Redesigning a helical minibinder against a Chloracidobacterium peroxiredoxin

The surface this binder covers, on a peroxiredoxin family protein from Chloracidobacterium, consists of a helix bearing leucines and arginines, together with several nearby loops. The binder has 93 residues. All structures and binding outcomes here are computed predictions, with no affinity measurements behind them.

Target sequence: MVQKVQKQGDPVEFLLPTPNGSPLDAEQLRGKAVLLCFTAHGSPLMRLLLRQMNTIADNHPQVTLCLVLTNSTQPRDRDFISDADLKTWRDQLHLTYPVARDPRGNLLFQRLNLSVIPSFVLLRKDGTVAVKREGLDLTTTLAEQMRADLLRVVQPD

Starting binder: SKLSKKEIEERKEEIEELYSDFKYYFNNVIKGGDDSEEDLKAQNRFLSEVANVMGADDEEYLYELMQNDKEKLEKKLEEMIDEFFEKLLKEIQ

The two are predicted to dock like this:
């Protein structure tokens, strides 16, 4: 007999546009531990953030990383970046993980009750939230802060 | 968790690089920027980032200075950046 599972949160649903046209789909990510990093193009924190994400990629290769940019898609907005410029930027940096968009945080960021960039959301293989972390603690590294959680989410169920 | 000596030195180097990046953006975007749409967008993003990282309570004041007193804005931003990173580097030693 299957006992009712205690609800801690539902699997996170999303379909995020990408500069290539193929969306980042939560359903396609099921079965994988996923780290979503919400940030903005044009931040002076970007170089540090990418280095710290690369360290996580090296130390935790079973975790799927995704970069999610909150920049606007409306040309009149002060944080606008076009898909063409975003593709150029991604390609120049040789990023090995997908880059998706959440313009002004309206598709996922706000629904996750986030208000600060950068923010980090670690999803379990079933799509539920294991960890939410707002902001980057500059007194230590992201890899150290999340090490135990990154190790746990890749364990067999 | 306590960082090893090697990790502390690597972290210090990262923070020094970040400080250099903030100073580069300050010098080229704020002090060196002009009135073009791209430069104004870059300036607004930088003010928001400094406020978010170093002093959220100051964001509205920074925008007022940008409109009314560019010289005072430059001084305030430089003080915020230098003081924040000086404090941060002391904390990780």
């Amino acid at each position: 007999m299957v006992q009712k599972v205690q609800k801690q949160g539902d699997p996170v649903e999303f379909l995020l546009p990408t500069p290539n046209g193929s969306p980042l789909d939560a359903e396609q990510l099921r079965g994988k531990a996923v780290l979503l990093c919400f940030t903005a193009h044009g931040s002076p924190l970007m170089r540090l953030l990418l280095r710290q994400m690369n360290t996580i990629a090296d130390n935790h290769p079973q975790v799927t990383l995704c970069l999610v940019l909150t920049n606007s898609t409306q040309p009149r907005d002060r944080d606008f970046i076009s898909d063409a410029d975003l593709k150029t930027w991604r390609d120049q940096l040789h990023l090995t993980y997908p880059v998706a968009r959440d313009p002004r945080g309206n598709l996922l960021f706000q629904r996750l009750n986030l208000s600060v960039i950068p923010s980090f959301v670690l999803l379990r293989k079933d799509g539920t939230v294991a960890v939410k972390r707002e902001g980057l603690d500059l007194t230590t590294t992201l890899a150290e802060q999340m090490r135990a959680d990154l190790l746990r989410v890749v364990q067999p169920d | 968790s306590k960082l090893s000596k090697k990790e502390i030195e690597e972290r210090k180097e990262e923070i020094e690089e970040l400080y250099s990046d903030f100073k580069y953006y300050f010098n080229n975007v704020i002090k060196g920027g002009d009135d073009s749409e791209e430069d104004l967008k870059a300036q607004n993003r930088f003010l928001s980032e400094v406020a978010n990282v170093m002093g959220a309570d100051d964001e509205e004041y920074l925008y007022e200075l940008m409109q009314n007193d560019k010289e005072k804005l430059e001084k305030k931003l430089e003080e915020m950046i230098d003081e924040f990173f000086e404090k941060l580097l002391k904390e990780i030693q």

In the starting model, binder Leu18, Phe22, Tyr25, Phe46, Val53 and Phe84 cover a nonpolar patch formed by target Pro44, Leu45 and Leu138. Binder Glu17 and Asp21 form salt bridges with target Arg47. Each step mutates the reference, meaning the best design so far.

Step 1 changes the binder by Glu7 to Ile, Phe22 to Asp and Glu37 to Ile, and a large impairment of binding is predicted. The variant cannot be placed reliably on the target. Neither glutamate has a steady contact in the reference, but Phe22 rests on target Pro44 and Leu45, so putting a charge on that patch is the likely problem. The reference stays.

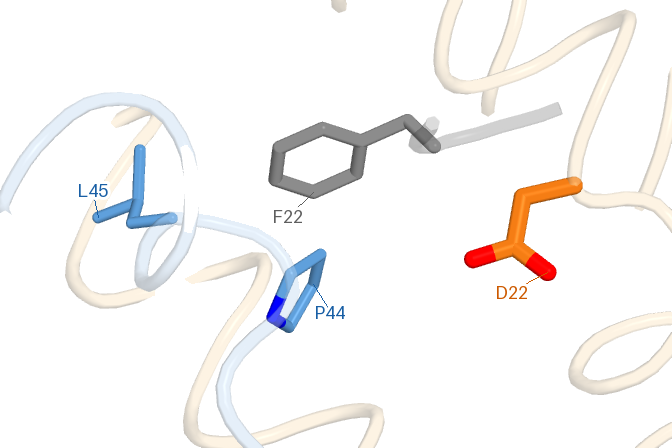
Phe22 to Asp is overlaid on the earlier pose by target Pro44 and Leu45, with the old side chain gray, the new one orange and target residues blue. Each close-up shows one of several predicted models, with close polar atoms joined by dashes; some don't hold up in repeat predictions, and the text doesn't count them.

The step 2 mutant, with Glu13 to Asp, Ile15 to Leu, Asn44 to Arg and Tyr63 to Phe, is expected to bind about as the reference does. Binder positions 13 and 63 make no lasting contact, and position 15 grazes target Leu138 either way. Binder position 44 loses its contact with target Arg78, which seems dispensable. Nothing is kept.

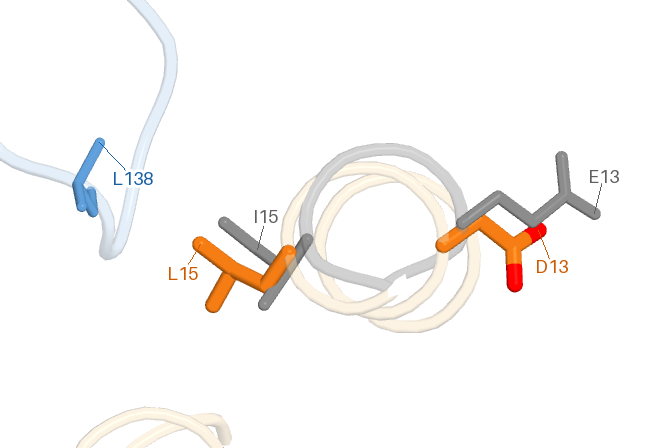
Ile15 to Leu and Glu13 to Asp are shown with target Leu138.

Step 3 brings Arg11 to Gln, Phe22 to Met, Phe46 to Val and Ile92 to Asn; the binder is now expected to bind far less readily. No dependable pose emerges. In the reference, Arg11 hydrogen bonds to the backbone of target Leu138, both phenylalanines cover target Pro44, and Ile92 meets target Thr139. Losing both rings may weaken the nonpolar center, but the blame cannot be divided. The set is dropped.

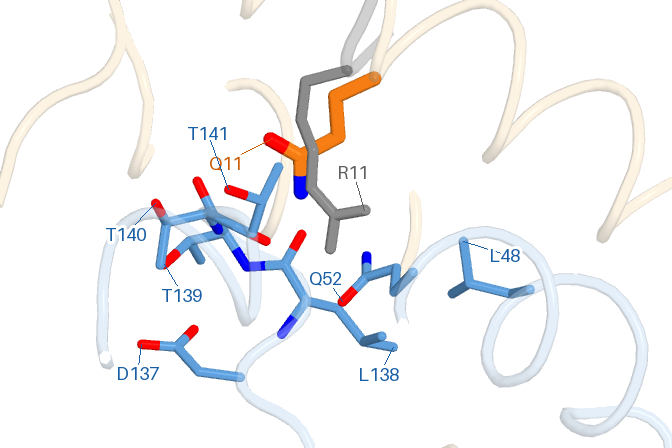
Arg11 to Gln is overlaid on the earlier pose near target Leu138, Thr139 and Thr140.

The step 4 variant, Tyr25 to Arg, Asn28 to Tyr and Asn44 to Lys, is predicted to bind much less strongly. Its placement is uncertain, so only the old contacts offer clues. It removes a ring from target Pro44 and puts a positive charge where the binder meets target Arg78, and either could hurt. The reference is unchanged.

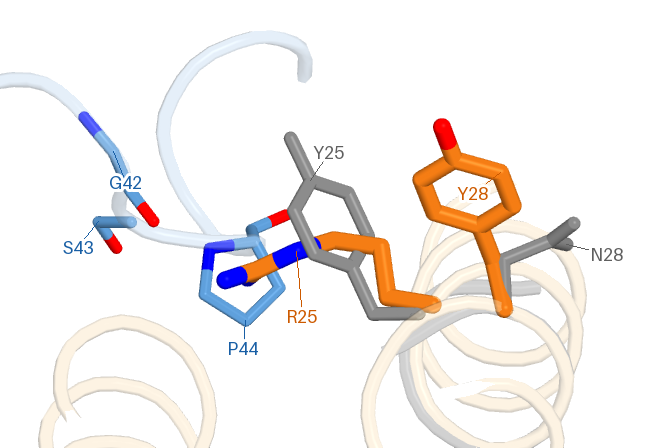
Tyr25 to Arg and Asn28 to Tyr are overlaid on the earlier pose by target Gly42, Ser43 and Pro44.

If the binder acquires Asn28 to Tyr, Glu38 to Ser and Asp69 to Asn in step 5, the complex is predicted to be more stable. None of these positions has a steady contact beforehand. The pose shifts, and Tyr28 lies against target Arg78 and hydrogen bonds to it through its own backbone. Ser38 touches target Asp77 and bonds to the Arg78 backbone; a small neutral residue plausibly suits that acidic neighbor better than glutamate. Asn69 stays out of contact. All three mutations enter the reference.

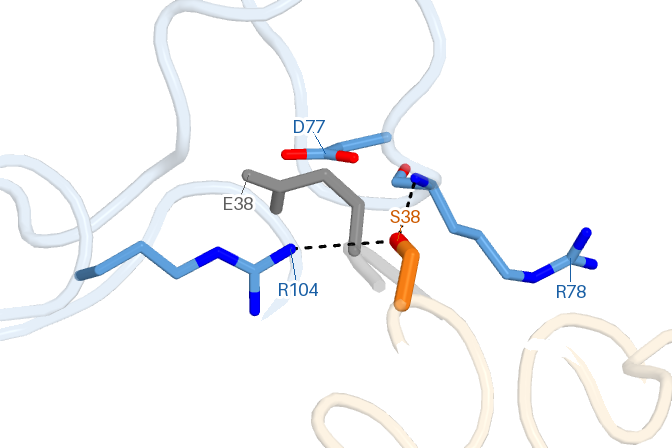
Glu38 to Ser is shown with target Asp77, Arg78 and Arg104, the old binder overlaid on the new pose.

Next to the reference, the step 6 variant with Glu17 to Lys, Asp21 to His and Phe84 to Leu is predicted to bind far worse. It finds no convincing pose. The lost acids pair with target Arg47, and Glu17 also with target Arg51, so lysine would probably be repelled there. The smaller Leu84 may also cover target Leu138 less well. These mutations are discarded.

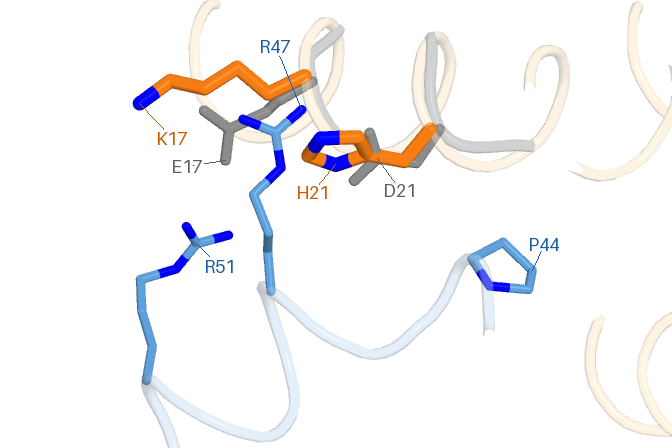
Asp21 to His and Glu17 to Lys are overlaid on the earlier pose by target Pro44, Arg47 and Arg51.

Step 7 changes only Lys41 to Tyr, and a large enhancement of binding is predicted. This lysine, on the second helix, sits near the like charge of target Arg104. Tyrosine instead lies against target Arg104 and Asp79, while binder Ala42 and Arg45 gain contacts with target Arg78 and Ala40, respectively. The gain belongs to this one mutation, probably through both relieved repulsion and added packing. It is kept.

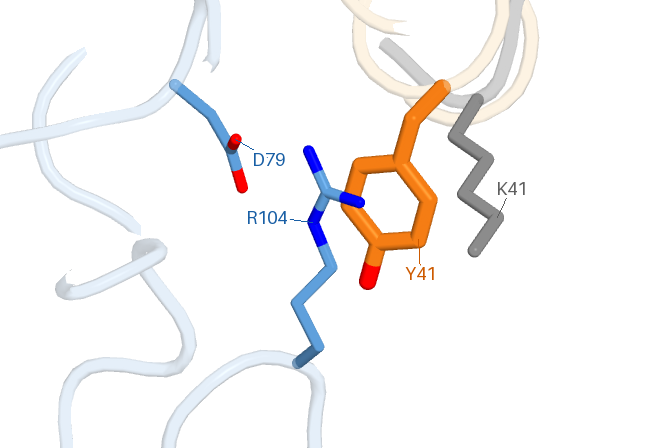
Lys41 to Tyr is shown with target Asp79 and Arg104.

The step 8 mutant, with Glu14 to Arg, Asp21 to Gln and Glu49 to Gln, is expected to bind less avidly than the reference. Arg14 turns a salt bridge with target Arg51 into a meeting of like charges, and Gln21 loses the bridge to target Arg47. Gln49 retains the hydrogen bond to target Ser43, making the first two the likelier causes. None is kept.

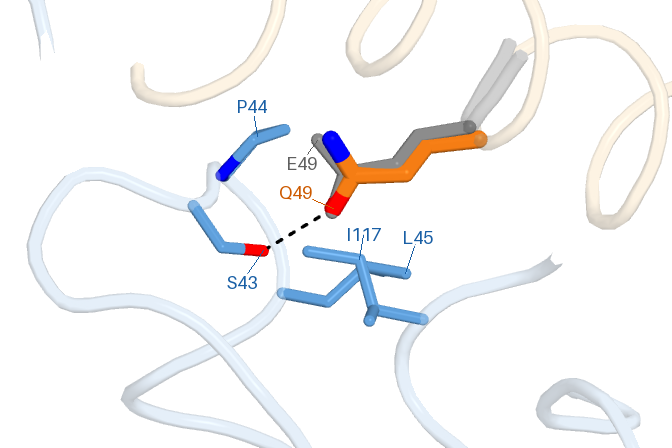
Glu49 to Gln is shown with target Ser43, Pro44, Leu45 and Ile117.

Step 9 introduces Tyr19 to Lys, Ser20 to Glu, Tyr25 to Leu and Tyr28 to Arg; the binder is now predicted to bind much less readily. Binder positions 19 and 20 remain out of contact. Tyr25 spans target Gly42, Ser43 and Pro44, whereas leucine reaches only the proline, and Arg28 lets go of target Arg78. Binder Phe46 also leaves target Pro44. Thinner coverage of both loops may explain the result, and the reference stands.

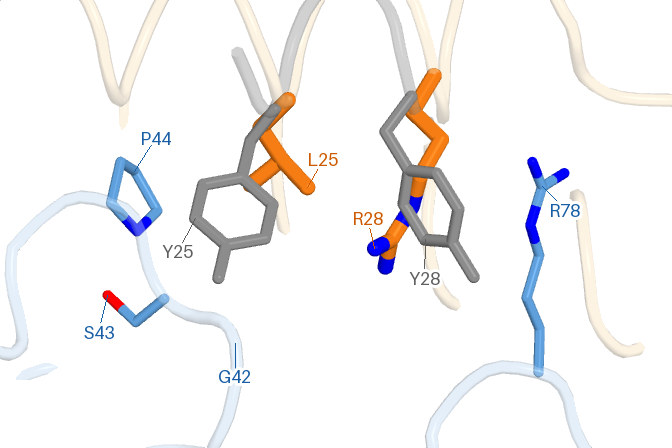
Tyr25 to Leu and Tyr28 to Arg are shown with target Gly42, Ser43, Pro44 and Arg78.

The step 10 variant, Tyr25 to Arg, Tyr28 to Arg and Ala42 to Leu, is computed to bind about as strongly as the reference. Arg25 still covers target Gly42 and Pro44 and adds a hydrogen bond to the glycine backbone. Arg28 trades its bond to target Arg78 for a nearby like charge, while Leu42 extends the alanine's contact with that arginine to target Asp79. Gains and losses may cancel. The variant is not kept, but it suggests Arg25 alone does not explain step 4.

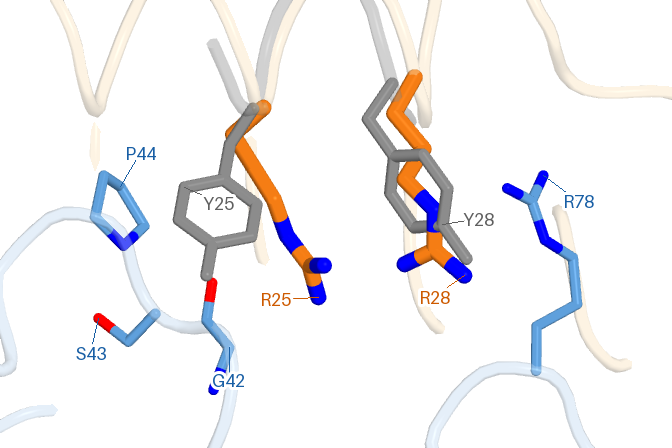
Tyr25 to Arg and Tyr28 to Arg are shown with target Gly42, Ser43, Pro44 and Arg78.

With Asp21 to His, Tyr25 to Ile and Ala42 to Ser in step 11, the complex is expected to be less stable. His21 touches target Arg47 without the salt bridge, Ile25 holds only target Pro44, and Ser42 merely brushes target Arg78 and Asp79. Each weakened interaction could contribute, and the reference stays.

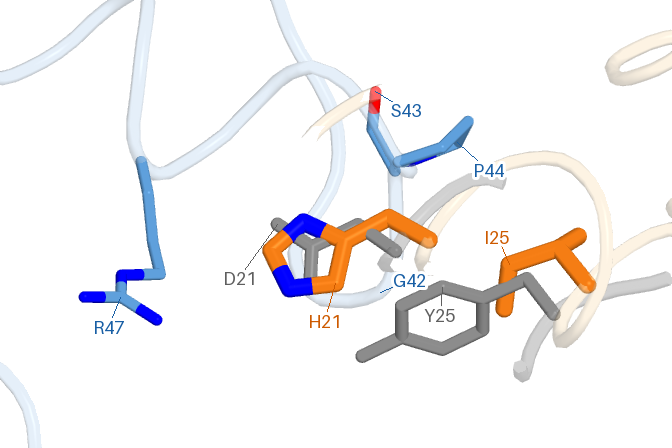
Tyr25 to Ile and Asp21 to His are shown with target Gly42, Ser43, Pro44 and Arg47.

Compared with the reference, the step 12 variant with Ile15 to Leu, Gly32 to Glu and Ser48 to Lys is predicted to bind better. Serine only skims target Ser115 and Val116, but the longer lysine hydrogen bonds to the Ser115 backbone. Leu15 has no steady contact, and Glu32 grazes target Arg78 as glycine does. Binder Ser38 also gains contacts with target Arg76 and Arg78, so the source of the benefit is uncertain. All three are carried forward.

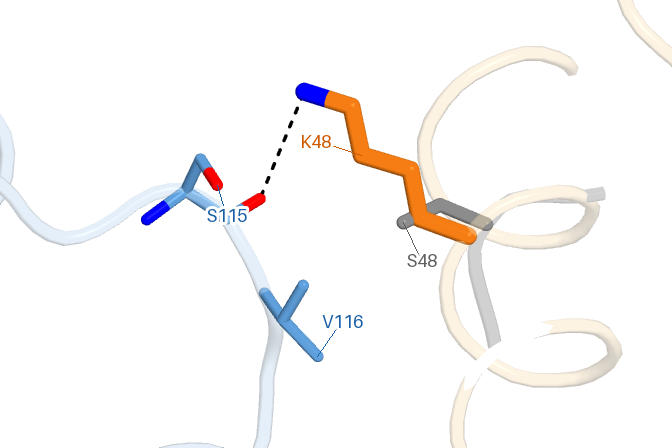
Ser48 to Lys is shown with target Ser115 and Val116.

Step 13 alters the binder by Tyr41 to Ala, Glu49 to Thr and Phe84 to Lys, and the computed result is a severe impairment of binding. Ala41 no longer reaches target Arg104. Thr49 touches target Leu45 but gives up the hydrogen bond to target Ser43 and the packing against Pro44 and Ile117. Lys84 leaves target Leu138. Separate parts of the interface apparently weaken together, and nothing is kept.

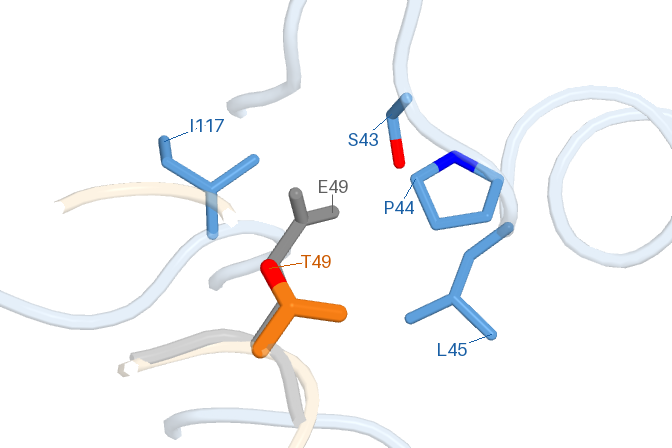
Glu49 to Thr is shown with target Ser43, Pro44, Leu45 and Ile117.

The step 14 variant, Val29 to Tyr, Ala42 to Leu, Gly55 to Lys and Tyr61 to Lys, is predicted to bind more strongly. Val29 hardly reaches the target, whereas tyrosine rests on target Gly42 and hydrogen bonds to its backbone. Leu42 again adds target Asp79 to its Arg78 contact. Lys55, at a previously unengaged loop position, forms a salt bridge with target Asp137, while binder position 61 stays out of contact. Any of the new interactions could help, and all four mutations are kept.

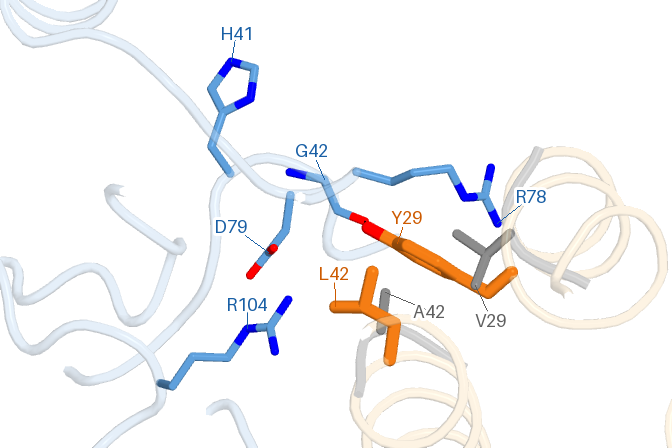
Ala42 to Leu and Val29 to Tyr are shown with target His41, Gly42, Arg78, Asp79 and Arg104.

If the binder takes on Asp21 to Tyr, Ser38 to Glu, Asp39 to Tyr and Lys48 to Met in step 15, the complex is expected to be far less stable. Tyr21 touches target Pro44, Leu45 and Arg47 but cannot keep the salt bridge. Glu38 loses the hydrogen bonds to target Asp77 and Arg104, and Tyr39 loses a bridge to target Arg78. Met48 gives up a contact that is by now only faint. The pose shifts and binder Tyr28 loses its bonds to target Arg78. The lost polar interactions probably outweigh the extra packing, and the set is dropped.

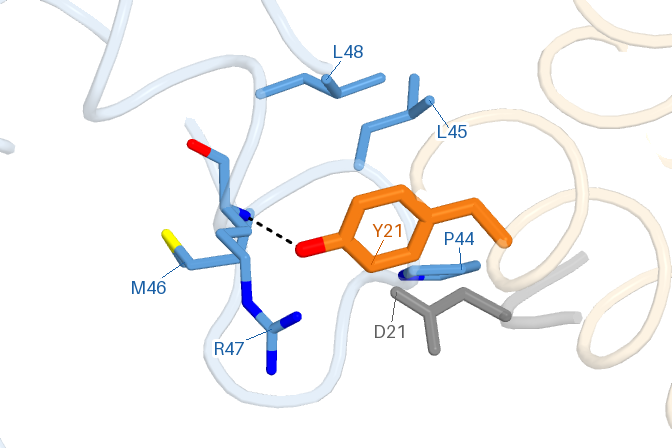
Asp21 to Tyr is shown with target Pro44, Leu45, Met46, Arg47 and Leu48.

The best design is the step 14 variant, which combines the mutations of steps 5, 7, 12 and 14 and is predicted to bind far better than the start, with a confidently modelled interface.

Final binder: SKLSKKEIEERKEELEELYSDFKYYFNYYIKEGDDSESDLYLQNRFLKEVANVMKADDEEKLYELMQNNKEKLEKKLEEMIDEFFEKLLKEIQ

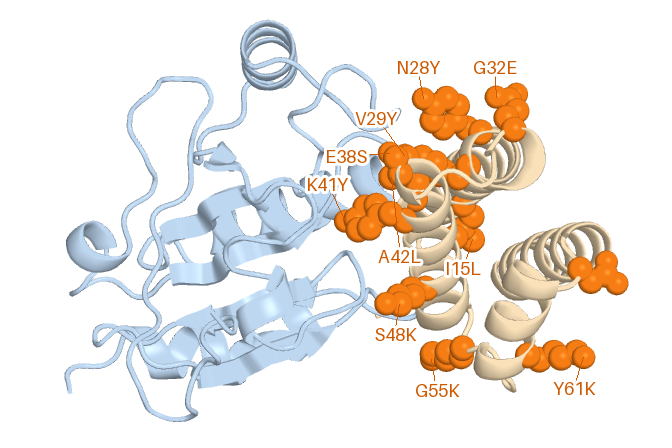
The final complex shows the target in pale blue, the binder in pale orange and side chains that differ from the start as orange spheres.

The predictions favor a nonpolar center, with binder Leu18, Phe22, Phe46, Val53 and Phe84 over target Pro44, Leu45, Leu48 and Leu138. Beside it, they favor acids at binder positions 14, 17 and 21 facing target Arg47 and Arg51, and a long polar residue at binder position 49 that reaches target Ser43. Binder position 25 appears to need enough reach to cover target Gly42, as tyrosine and arginine can.

The clearest single preference is tyrosine over lysine at binder position 41, against target Arg104. Other favored residues come in groups, so their individual value is less certain: binder Tyr28, Ser38 and Leu42 along the target's Arg78 loop, Tyr29 on target Gly42, Lys48 near target Ser115 and Lys55 opposite target Asp137. The predictions generally disfavor variants that put charge into the nonpolar center, shrink its aromatic residues, or remove or reverse the acids facing the target's arginines.